Designing a nanobody against a DUF5615 family PIN-like protein

The target is a DUF5615 family PIN-like protein from Halorutilus salinus.

Target sequence: MGFVADEHVPSAVINALRSKGYNVLHAPEVYAQGDDDPELLQNCAKDGRVLLTNDRDFVRLADEKEHSGVIIYTDQKRPPREVLRAVIRIDDAYSGNLKNRTVWLGGWV

Starting nanobody, numbered sequentially along the chain: QVQLQESGGGLVQAGGSLRLSCAASGSVSSIVAAGWYRQAPGKQRELVAHSASNRSPEYADSVKGRFTISRDNAKNTVYLQMNSLKPEDTAVYYCNAVIRDWYGRYNDYWGQGTQVTVSS

Predicted complex (target, then binder):
């Protein structure tokens, strides 16, 4: 399962995912600055990657557009290990395929 | 289409130095971000150093002041200079790089790893 982390995801979370061997792109490093939420979701879908975000606005967008998966985590105070553990559980439960699914990370902690 | 090849590992005495290289080959336009990770036997892989364009490098606390990440964009190569090596630095070192290819697409890749062994 590959990821795109949006601009608000802490570097500690990105590094925890990478340390587990996950493939992770950080959106500000690879996508145009000023892209809006629909463009970000479209770029993730084009790349076949799950979007990791704290922005609840993606719930509505994910209902309107085809995508490769969205994981919403809104509690940015969560330790990176908790986020990583939840991601591992989600990955296992869906066998690495979140196509057109929106998953709330908090339900997997 | 893109491959990362680590080199420069080996056996070295404590207090010594090594320079690791990670060369990107294939349809590489540029390296956007890169990092070195290491995994000792029985332990989880951990971040050692990370570099991205227009940002200061990030280092693990255990290597700050001893290790330096750098890049040579003309050679599509990432380096890790390791000074004042300690036996606790013994691990397989992996390169991770975010690559923009000839078609403007972005992907990240892992190298196969290179063994660093520091004897006391």
């Amino acid at each position: 399962m590959g990821f795109v982390a949006d601009e608000h995801v802490p570097s500690a979370v990105i590094n925890a995912l990478r340390s587990k061997g996950y493939n992770v792109l950080h959106a500000p490093e690879v996508y145009a600055q000023g892209d809006d939420d629909p463009e970000l979701l479209q770029n993730c879908a084009k790349d076949g990657r799950v979007l990791l975000t704290n922005d609840r606005d993606f719930v509505r967008l994910a209902d309107e557009k085809e995508h490769s998966g969205v994981i919403i985590y809104t509690d940015q105070k969560r330790p990176p290990r908790e986020v990583l553990r939840a991601v591992i559980r989600i990955d296992d439960a869906y066998s690495g395929n979140l196509k057109n699914r929106t998953v709330w990370l908090g339900g997997w902690v | 289409q893109v491959q990362l090849q680590e080199s420069g590992g080996g056996l070295v005495q404590a207090g010594g130095s090594l320079r690791l290289s990670c060369a990107a080959s294939g349809s590489v336009s540029s390296i956007v971000a890169a990092g070195w990770y290491r995994q000792a036997p029985g332990k989880q892989r951990e971040l050692v150093a990370h570099s991205a364009s227009n940002r200061s490098p990030e280092y693990a606390d255990s290597v700050k002041g001893r290790f330096t990440i750098s890049r040579d964009n003309a050679k599509n190569t990432v380096y890790l200079q390791m000074n004042s090596l300690k036996p606790e630095d013994t691990a397989v070192y992996y390169c991770n790089a975010v690559i923009r290819d000839w078609y403007g697409r972005y992907n990240d890749y892992w190298g196969q790893g290179t063994q660093v062994t520091v004897s006391s």

All structures and binding effects described here are computed, and none has been measured.

What does V32L do in the nanobody's first binding loop, CDR1, where Val32 rests against target Glu29?

Result: Predicted affinity is lower than for the starting design, which remains the reference, meaning the best design so far. The variant has no reliable modelled placement, perhaps because a longer nonpolar side chain suits the charged glutamate poorly.

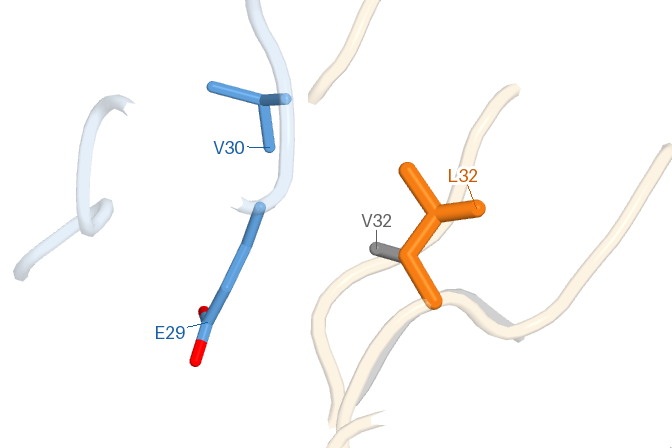
V32L beside target Glu29 and Val30, with the old side chain gray, the new one orange and target residues blue. The close-ups each come from a single predicted structure, whose polar contacts are dashed; some don't hold up in repeat predictions, and the text doesn't count them.

How does A52T fare in CDR2, where Ala52 only grazes target Glu29?

Result: It is strongly disfavored by the calculation, and the binding geometry becomes uncertain. There may be too little room here for a branched side chain.

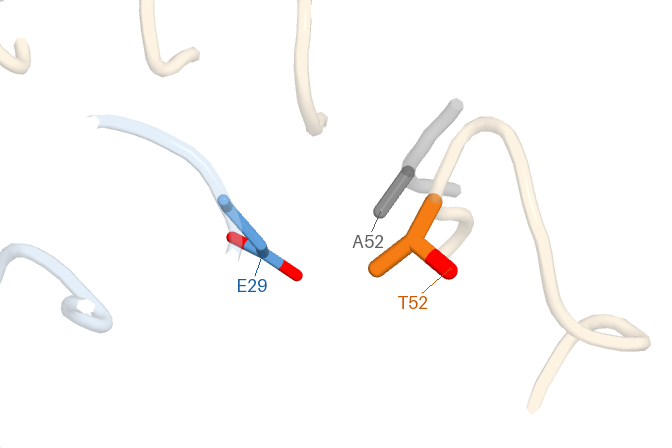
A52T with target Glu29.

Binder Asp108, in CDR3, lies against target Asn23 and Leu25, hydrogen-bonds to Asn23 and the Val24 backbone, and forms a salt bridge with Arg49. What follows from D108Y?

Result: The mutation is expected to reduce affinity. No dependable complex emerges, possibly because a large, rigid ring fits badly so close to the target backbone.

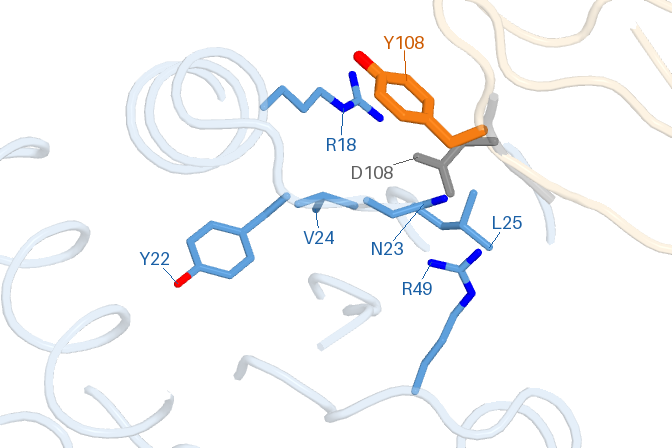
D108Y among target Arg18, Asn23, Val24, Leu25 and Arg49.

What if V32F puts an aromatic ring in place of the binder valine that touches target Glu29?

Result: This is a much poorer predicted binder, with no trustworthy pose. As with leucine, extra bulk that offers the glutamate no polar partner is a plausible cause.

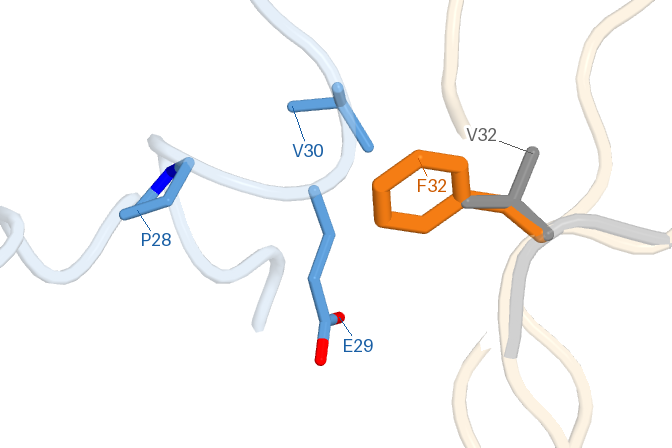
V32F overlaid on the reference pose, with target Pro28, Glu29 and Val30.

Binder Asn96, in CDR3, brushes target Arg18. What is the effect of adding a negative charge with N96D?

Result: It is expected to hurt. Asp96 still hardly reaches Arg18. Binder Asp108 gains a salt bridge to that arginine but loses its bridge to target Arg49 and a hydrogen bond to Asn23, while binder Glu58 gains a hydrogen bond to target Ser11. The charge seems to rearrange the polar contacts without making a firm one itself.

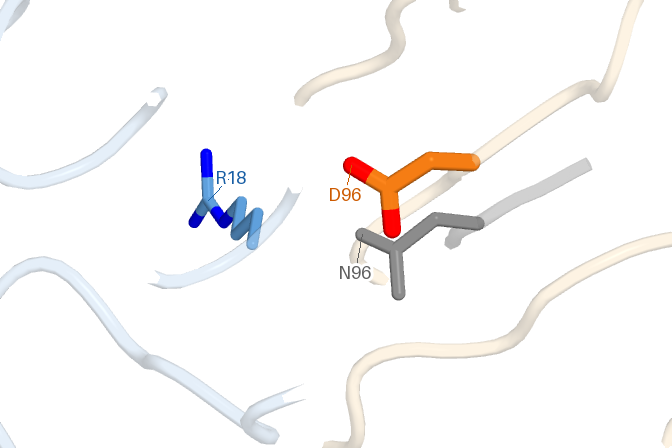
N96D with target Arg18.

What happens when D108K reverses the charge of the binder aspartate that contacts target Asn23, Val24, Leu25 and Arg49?

Result: Predicted affinity is far lower, and the nanobody cannot be placed with confidence. Target Arg18 and Arg49 probably repel the lysine.

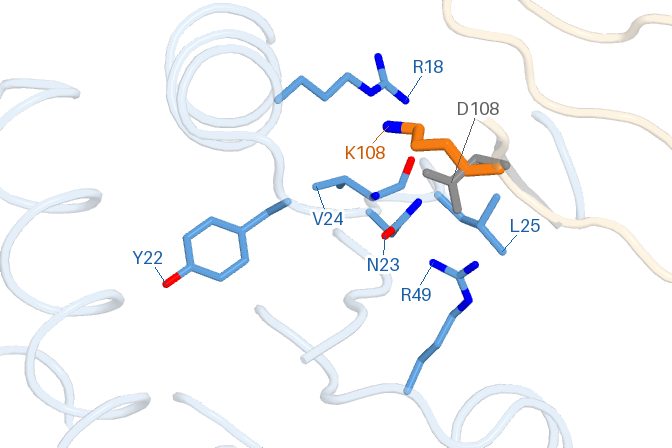
D108K overlaid on the reference pose, with target Arg18, Asn23, Leu25 and Arg49.

In CDR2, Arg55 forms a salt bridge with target Glu29. How does R55L compare?

Result: It is expected to reduce affinity sharply. The pose is uncertain, but leucine cannot pair with a charge, so Glu29 may be left short of a polar partner.

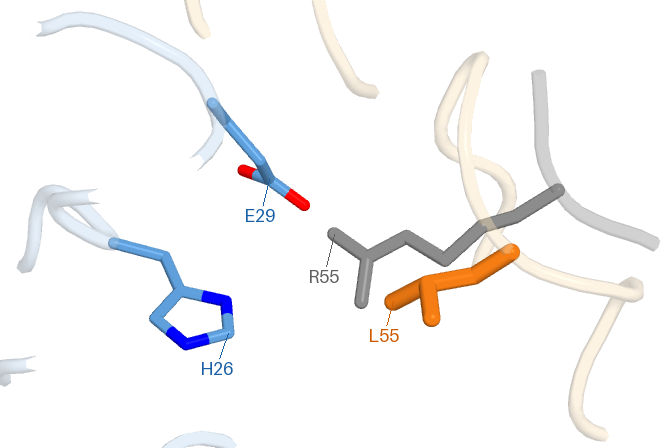
R55L near target His26 and Glu29.

What does S56P do, given that Ser56 in CDR2 has no lasting contact with the target?

Result: Predicted affinity is about the same, and the reference stays. Proline makes no steady contact either, which may be why it matters little.

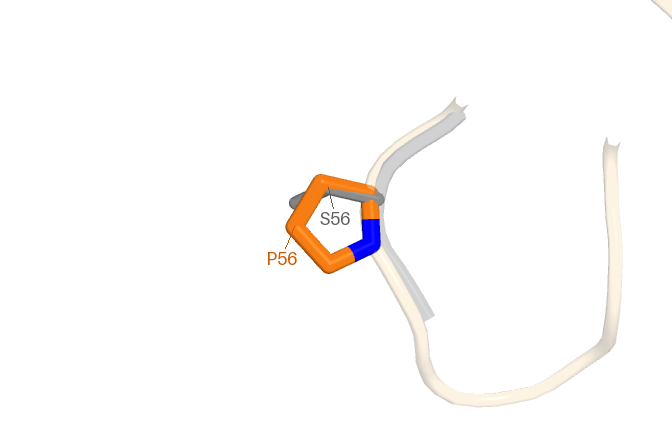
S56P, with no target residue near enough to draw.

Binder Ala33 grazes target Glu29, binder Glu58 hydrogen-bonds to target Asn15, and binder Asn107 lightly touches target Leu25 and Arg49. What comes of changing all three loops with A33S+E58K+N107D?

Result: The combination is heavily disfavored and yields no reliable complex. Losing the Asn15 bond could contribute, but no single mutation can be blamed.

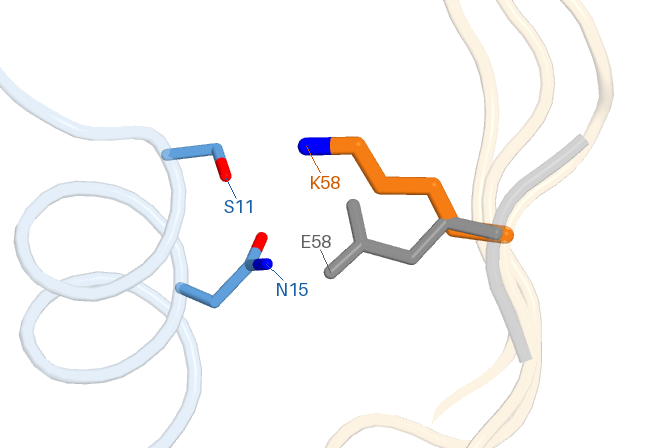
E58K overlaid on the reference pose, with target Ser11 and Asn15.

Tyr106 in CDR3 sits against target Val30. What does Y106P bring?

Result: It is expected to enhance affinity, and this variant becomes the reference. Pro106 contacts both Leu25 and Val30 of the target. Binder Ala52 also settles against target Glu29, and binder Arg100 hydrogen-bonds to the Val30 backbone. The compact ring probably suits this hydrophobic patch and may stiffen the loop.

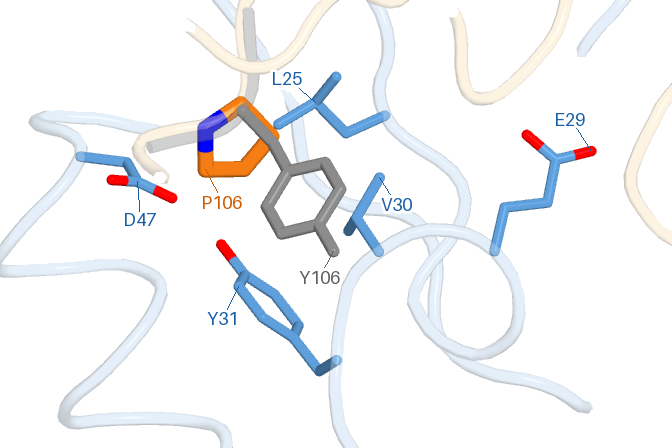
Y106P with target Leu25, Val30, Tyr31 and Asp47.

With binder Pro106 resting on target Leu25 and Val30, how does P106D fare?

Result: It is expected to hurt badly, and no convincing pose is found. Burying a charge against nonpolar side chains is likely to be costly.

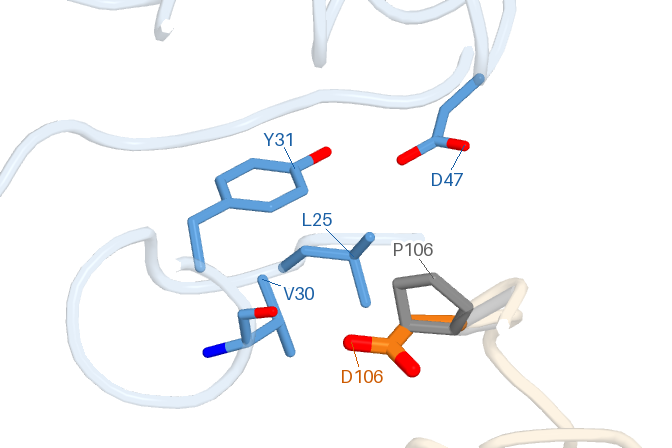
P106D overlaid on the reference pose, with target Leu25, Val30, Tyr31 and Asp47.

What if D108L replaces the binder aspartate that bonds to target Asn23, Val24 and Arg49 with a nonpolar residue?

Result: This is a much better predicted binder and the new reference, carrying Y106P+D108L. Leu108 lies against target Arg18 and Asn23 and keeps the backbone hydrogen bond to Asn23, giving up the salt bridge and side-chain hydrogen bonds. Binder Tyr37 and His50 leave Arg18 to hydrogen-bond with target Asn15 and Glu29 respectively, and binder Asn54 bonds to the backbone of target Pro28. Leucine may fit the arginine's hydrocarbon stem while avoiding tyrosine's bulk and lysine's charge.

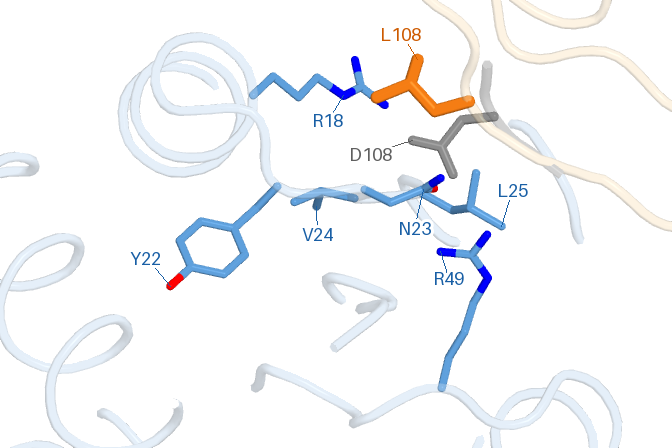
D108L among target Arg18, Asn23, Val24, Leu25 and Arg49.

In this reference, binder Ser29 makes no steady contact, Val32 touches target Glu29, and binder Asn107 hydrogen-bonds to target Arg49. What does S29F+V32H+N107T do?

Result: Predicted affinity is higher, and all three mutations join the reference. His32 hydrogen-bonds to the backbone of target Glu29 and touches Val30, Thr107 bonds to target Asn23 and Arg49, and Phe29 finds no stable contact. Binder Ala33 and Pro106 now rest on target Glu29 and Asp47 respectively, while the bond from binder Asn54 is lost. Histidine offers a polar group that leucine and phenylalanine lack, but the gain cannot be assigned to any one mutation.

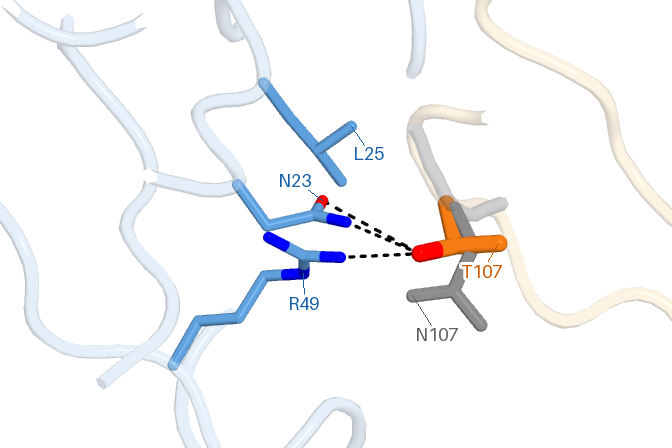
N107T with target Asn23, Leu25 and Arg49.

Binder Ala52 now sits against target Glu29. What is the effect of A52I?

Result: The calculation strongly disfavors it. Ile52 still touches Glu29, but binder His32 and Tyr37 lose their packing against target Val30 and Ser19, and binder Glu58 loses a hydrogen bond to target Ser11. A new backbone bond from binder Pro106 to target Arg49 does not compensate. As with threonine, crowding is the likely problem.

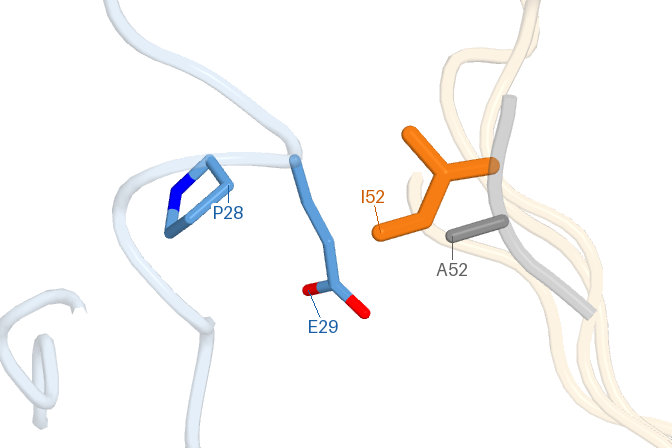
A52I beside target Pro28 and Glu29.

What about A52I+S56A+E58D, which changes binder Ala52 at target Glu29, the non-contacting Ser56, and the Glu58 that hydrogen-bonds to target Ser11 and Asn15?

Result: Predicted affinity is far lower than the reference's. Ile52 stays on Glu29, while Ala56 and Asp58 make no steady contact. The Val30 and Ser19 packing losses and the new Arg49 bond recur, and binder His32 also loses its bond to Glu29. Aspartate may be too short, although A52I alone already carries a large penalty.

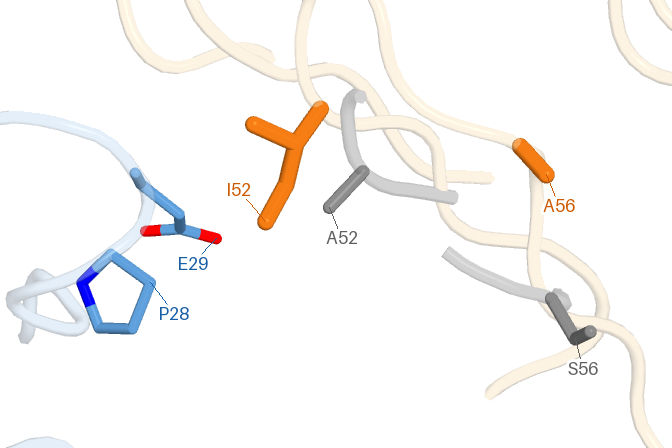
A52I and S56A with target Pro28 and Glu29.

Arg105 in CDR3 skims target Lys46, Asp47 and Gly48. How does R105P fare?

Result: It is expected to reduce affinity and is not kept. Pro105 rests on Asp47, but binder Pro106 loses its packing on target Leu25 and Asp47, and binder Arg100 loses its bond to target Val30. Adjacent prolines may bend the loop out of position.

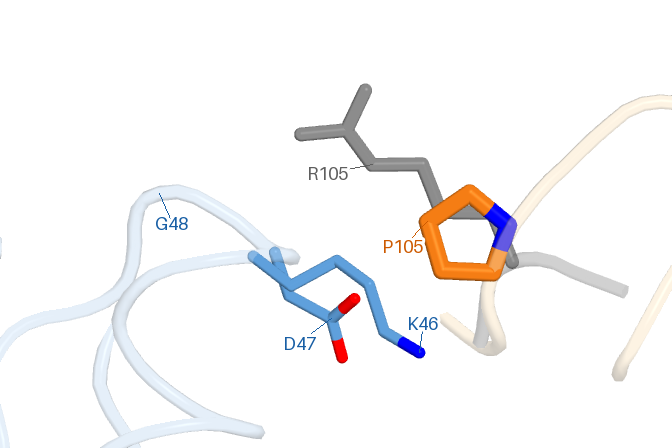
R105P near target Lys46, Asp47 and Gly48.

The best design overall carries S29F+V32H+Y106P+N107T+D108L. Its interface is confidently modelled, and its predicted affinity is far higher than that of the start.

Final sequence: QVQLQESGGGLVQAGGSLRLSCAASGSVFSIHAAGWYRQAPGKQRELVAHSASNRSPEYADSVKGRFTISRDNAKNTVYLQMNSLKPEDTAVYYCNAVIRDWYGRPTLYWGQGTQVTVSS

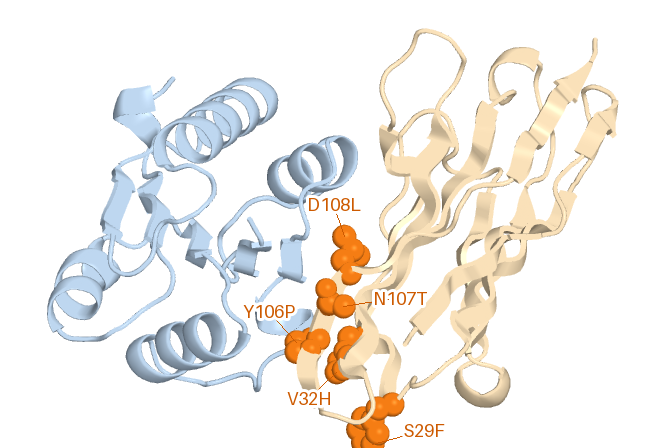
The final complex, with the target pale blue, the binder pale orange and the side chains that differ from the start as orange spheres.

Against this target, the predictions favor modestly sized nonpolar side chains in CDR3: proline at 106 over target Leu25 and Val30, and leucine at 108 against target Arg18 and Asn23. Binder Val98 and Trp110 add packing on Leu25 and Arg18. Around them, the favored design supplies hydrogen bonds from His32 and His50 to target Glu29, from Tyr37 and Glu58 to target Asn15, and from Thr107 to target Asn23 and Arg49, though their separate contributions are untested.

The predictions also favor keeping binder position 52 as small as alanine. They disfavor larger nonpolar residues at 32, aspartate at 96 or 106, tyrosine or lysine at 108, and proline at 105. Leucine at 55 is disfavored in the starting design, although the Arg55 salt bridge is absent from the final model.